# Mutating a minibinder against an iron-molybdenum cofactor biosynthesis domain protein

The target is a dinitrogenase iron-molybdenum cofactor biosynthesis domain-containing protein from Campylobacterales: MPCFMEKHWLSIQNFNLRRKKMKIAIPVKMNRENPPLAPLFGKAKWFAIVDNGEITIKENPANGGHEVVHWLASLGVNALIIQEMGRNPFDTVKQYETIRVFHGGFERILLDEALAKLEKHELIELNDEESRDAIINHHEKRHSSHDHEHGEGHHHHHHVG

The starting binder has 82 residues: SDRALESALRGLERAARAGEDPRLIRLFGKEILLIVRRSSGKKRSARKALRFVRRMLRNPEFRKYRRQLRTLERNLERIIAQ

The site combines target loops, including Phe106 and Glu122 to Ile124, with a helical stretch from Glu130 to Lys141. The binder meets it mainly through its second helix and the preceding loop. All structures here are computed, so every binding effect is a prediction rather than a measurement. Each candidate is made from, and compared with, the best design so far, called the incumbent.

## L24N

What does asparagine do in place of this leucine in the second helix?

Prediction: L24N ranks far worse and is dropped. Leu24 packs against the target's Phe106, Ala134 and His138, whereas the mutant cannot be placed reliably on the target. A polar amide probably suits this largely nonpolar patch poorly.

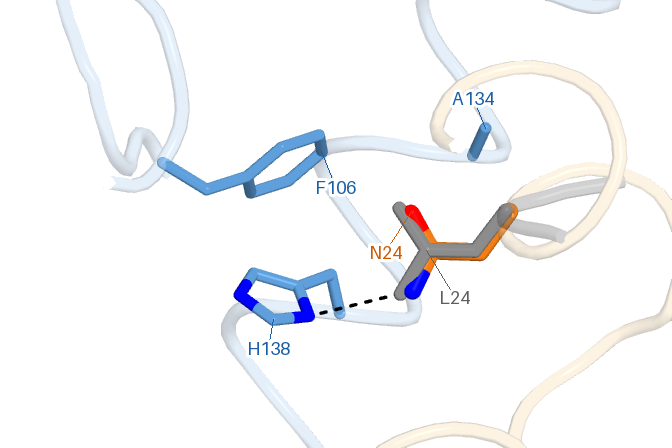
L24N beside target Phe106, Ala134 and His138, with the old side chain gray, the new one orange and target residues blue. Each close-up shows one of several predicted models, with close polar atoms joined by dashes; the text goes by what most predictions agree on, which may be fewer bonds.

## F62L

Does the ring of this binder loop residue matter?

Prediction: F62L is about neutral, and the incumbent stays. Neither phenylalanine nor leucine touches the target consistently, which probably explains the indifference.

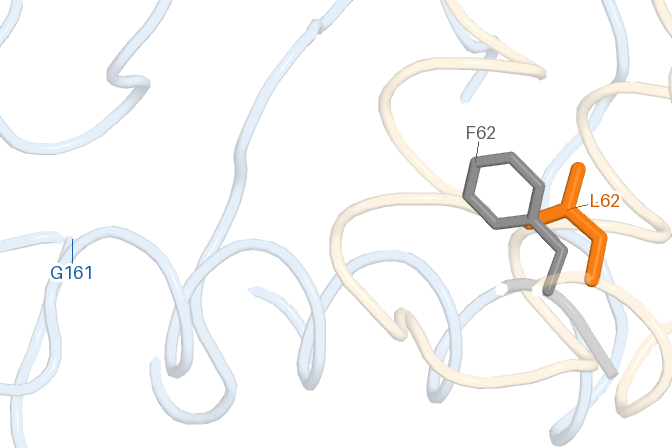
F62L with target Gly161.

## E20H

How does histidine fare in the loop before the second helix?

Prediction: E20H is expected to hurt and is not kept. Glu20 hydrogen-bonds to the target's His138 and rests against Lys141. Histidine touches both but loses the hydrogen bond, and it also gives up a negative charge that may suit the nearby lysine.

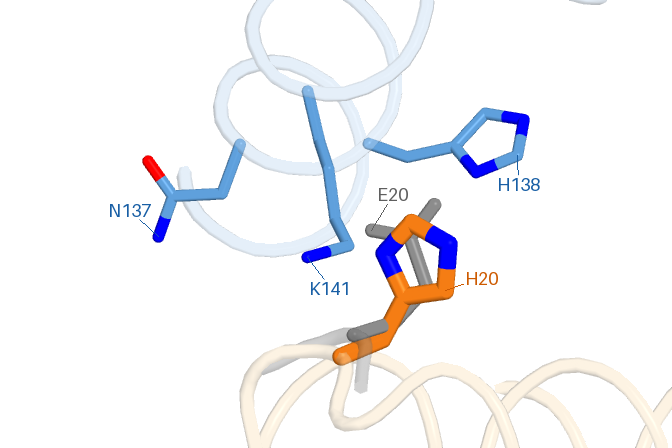
E20H with target Asn137, His138 and Lys141.

## D21E

What if the next acidic side chain grows by one carbon?

Prediction: D21E ranks about level, so Asp21 remains. Glutamate keeps the hydrogen bond to the target's Asn137 and adds some packing against it. Either length seems to serve.

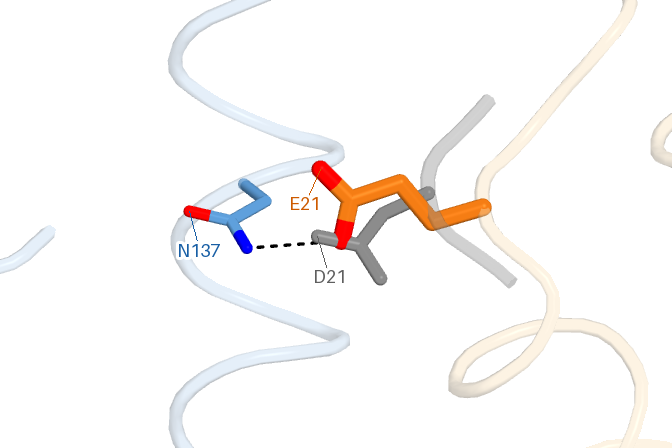
D21E with target Asn137.

## E20Q/P60S/E61F

What follows from these three loop mutations?

Prediction: The combination is disfavored by the calculation and set aside. Gln20 only grazes the target's His138 and Lys141, losing glutamate's hydrogen bond. Binder positions 60 and 61 have no lasting target contact before or after, while Glu31 gains a hydrogen bond to target His103. The loss at position 20 echoes E20H, but the other mutations may contribute.

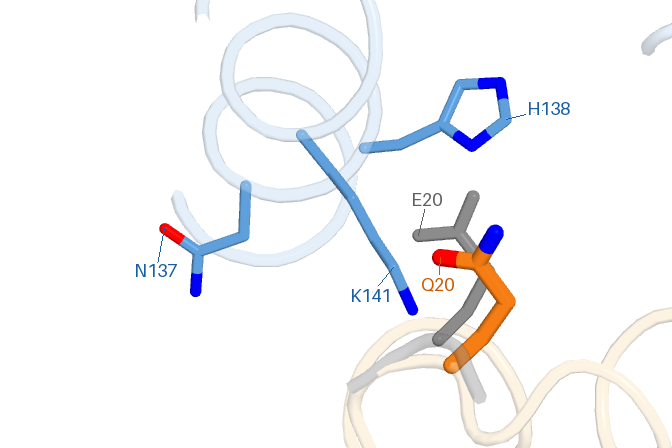
E20Q with target Asn137, His138 and Lys141.

## E31Y

What does tyrosine do midway along the second helix?

Prediction: E31Y ranks better and becomes the incumbent. Glu31 has no consistent target contact. Tyr31 packs against the target's His103, Phe106 and Ile124, and hydrogen-bonds to the His103 side chain and the backbone of His103 and Gly105. Binder Leu27 also gains contact with Phe106. The benefit plausibly comes from pairing a ring that covers nonpolar surface with a hydroxyl that reaches polar groups.

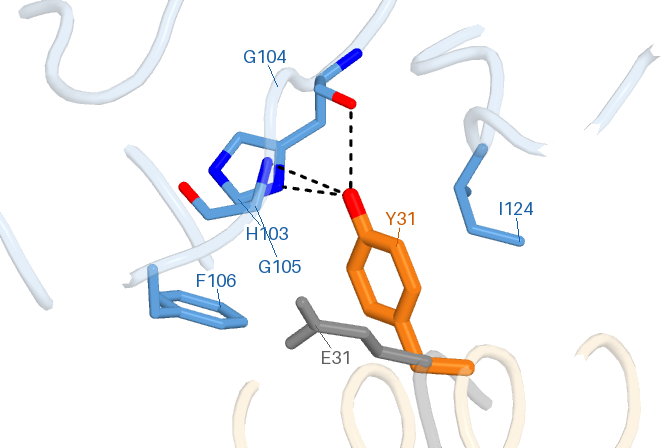
E31Y with target His103, Gly104, Gly105, Phe106 and Ile124.

## F28H/L33D/R38K

How do three further mutations along this helix fare together?

Prediction: The effect is positive, and all three are carried forward. His28 lies against the target's Phe106, as phenylalanine does, and position 33 has no regular target contact either way. Lys38 keeps arginine's hydrogen bond to the backbone of target Lys120 and adds packing on His121. Elsewhere, binder Leu27 gains contact with Ile124, while Arg26 loses its packing and salt bridge with Glu130. No single mutation can be credited.

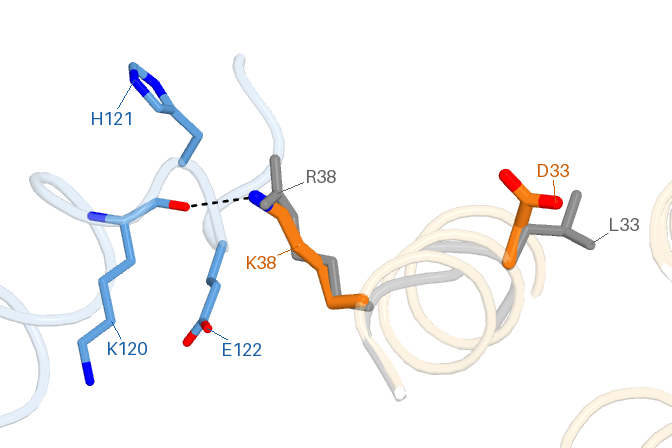
R38K and L33D with target Lys120, His121 and Glu122.

## D21R

What happens when this loop position reverses its charge?

Prediction: D21R is expected to hurt, so the incumbent stands. Asp21 packs against and hydrogen-bonds to the target's Asn137. Arginine instead bonds to the backbone of Asp133 and Ala134, and binder Leu24 loses contact with Ala134. The new bonds apparently do not make up for those losses.

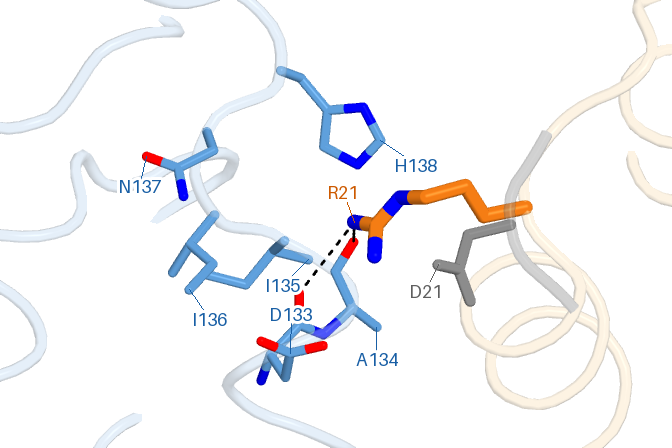
D21R with target Asp133 through His138.

## L24F/L27A/K30L

What comes of changing three successive turns of the second helix?

Prediction: This candidate ranks far worse and is discarded. It has no dependable bound pose. In the incumbent, Leu24 covers the Phe106 patch and Leu27 packs against target Phe106, Ile124 and Ile135. Lys30 touches Ile124, forms a salt bridge with Asp128 and hydrogen-bonds to Ser131. Alanine removes nonpolar bulk and leucine cannot make lysine's polar bonds, so the result need not reflect on Phe24.

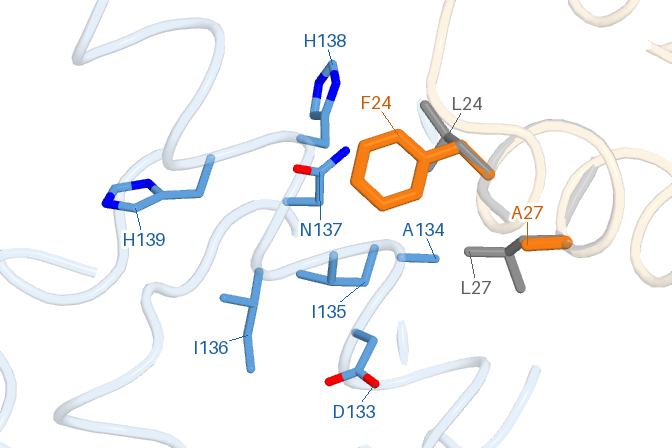
L24F and L27A laid onto the earlier design's pose, with target Asp133 through His139.

## L24Y

How does tyrosine alone compare with leucine here?

Prediction: L24Y is favored by the calculation and becomes the incumbent. Tyr24 packs against the same target residues, Phe106, Ala134 and His138, with no added hydrogen bond. Its broader ring may cover them more fully, though the contacts alone do not explain the gain.

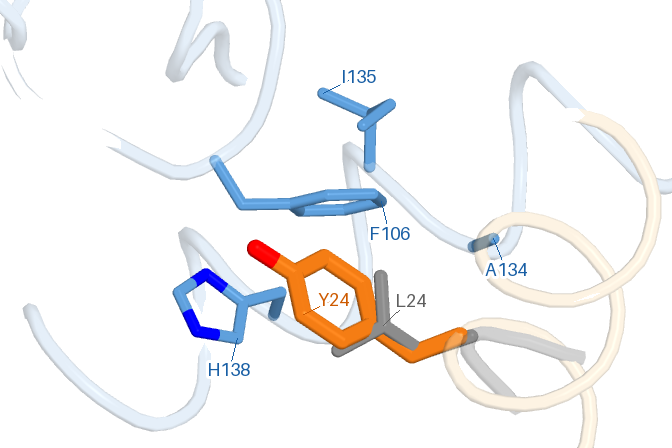
L24Y with target Phe106, Ala134, Ile135 and His138.

## Y24T

What does threonine do at the same position?

Prediction: The effect of Y24T is strongly negative, and Tyr24 stays. No trustworthy pose emerges. Short, branched threonine probably cannot span the target's Phe106, Ala134 and His138 as tyrosine and leucine do.

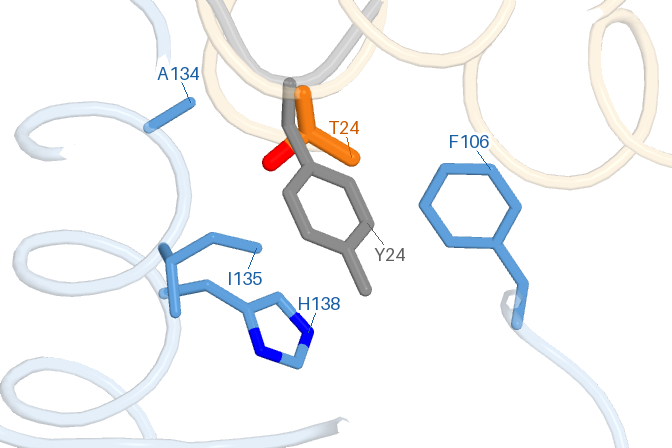
Y24T laid onto the earlier design's pose, with target Phe106, Ala134, Ile135 and His138.

## K38S

Does side-chain length matter late in the second helix?

Prediction: K38S makes little difference, and Lys38 is retained. Serine still touches the target's Glu122 but loses the Lys120 backbone bond and His121 packing. Binder Tyr31 trades its His103 side-chain bond for one to the Ile124 backbone and adds packing on Gly105 and Leu123. Either this compensates, or lysine's contacts contribute little.

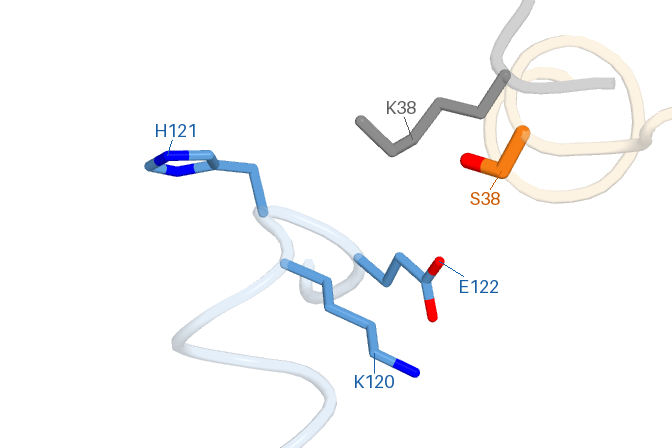
K38S with target Lys120, His121 and Glu122.

## D21I/R23N/H28L

What is the joint effect of one loop mutation and two in the second helix?

Prediction: The trio is expected to hurt greatly and is not adopted. Its position on the target is uncertain. Isoleucine cannot reproduce Asp21's side-chain bond to target Asn137. Asparagine lacks the charge and reach of Arg23, which forms a salt bridge with Asp133 and also packs on Glu130 and Ala134. Leucine replaces the His28 ring beside Phe106. Any of these could contribute.

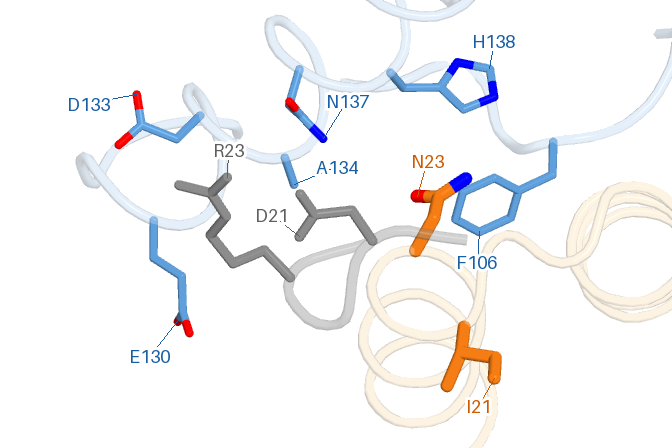
R23N and D21I laid onto the earlier design's pose, with target Phe106, Glu130, Asp133, Ala134, Asn137 and His138.

## L34E

How does an acid fare in place of this helical leucine?

Prediction: L34E ranks far worse, leaving the incumbent in place. Leu34 packs against the target's Glu122 and Ile124, but glutamate touches only Glu122, probably trading nonpolar contact for charge repulsion. Binder Asp21 and Arg23 also lose some packing, and Tyr31 exchanges its Gly105 backbone bond for one to Ile124.

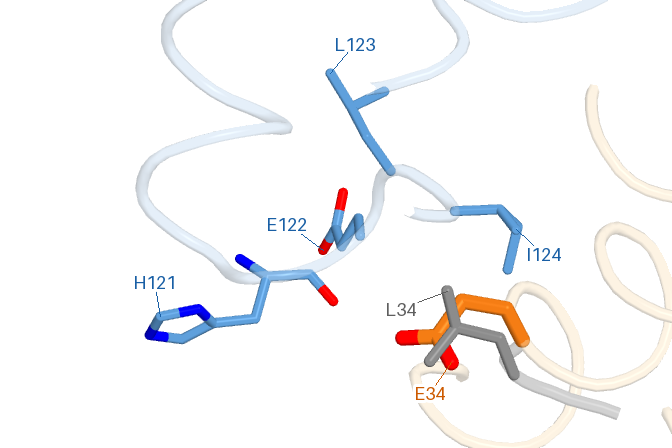
L34E with target His121, Glu122, Leu123 and Ile124.

## Y24S/R26K/K38R

What happens with serine at position 24 and two swaps between basic residues?

Prediction: The set is strongly disfavored and is dropped. Of tyrosine's three target partners, Ser24 only brushes Ala134. Lys26 preserves the Glu130 salt bridge that Arg26 again makes in the incumbent. Arg38 keeps the Lys120 backbone bond, loses His121 packing and gains a salt bridge with Glu122, while binder Lys30 loses its Ser131 bond. Given Y24T, serine is the likeliest cause, although it is not tested alone.

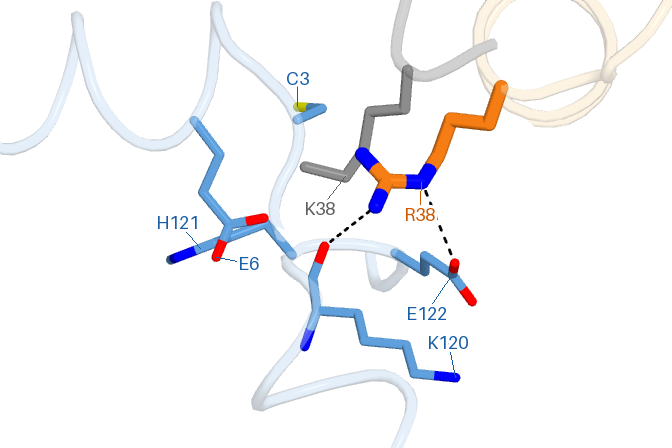
K38R with target Cys3, Glu6, Lys120, His121 and Glu122.

## The final design

The best design carries L24Y/F28H/E31Y/L33D/R38K: SDRALESALRGLERAARAGEDPRYIRLHGKYIDLIVRKSSGKKRSARKALRFVRRMLRNPEFRKYRRQLRTLERNLERIIAQ

It ranks far better than the start, and its predicted interface is confident.

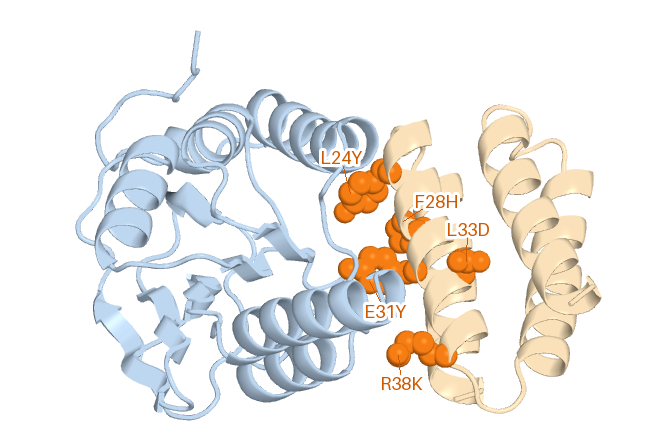
The final complex, with the target pale blue, the binder pale orange and side chains that differ from the start as orange spheres.

## What this target wants from a binder

The predictions favor substantial nonpolar or aromatic side chains around the target's Phe106 and Ile124. At binder position 24, tyrosine is preferred to leucine. Tyrosine at 31 supplies both packing and hydrogen bonds near target His103, and leucine suits position 34. Binder Leu27 and His28 complete this face, though neither is tested alone.

Around that core, the predictions favor glutamate at binder position 20 for target His138, and either acid at 21 for Asn137. Binder Arg14, Arg23, Arg26 and Lys30 form modeled salt bridges with Glu107, Asp133, Glu130 and Asp128 respectively, but their individual value is unresolved. Position 38 tolerates serine, and position 62 tolerates leucine.

The calculations argue most strongly against small polar residues at binder position 24 and glutamate at 34, and also against histidine at 20 and arginine at 21.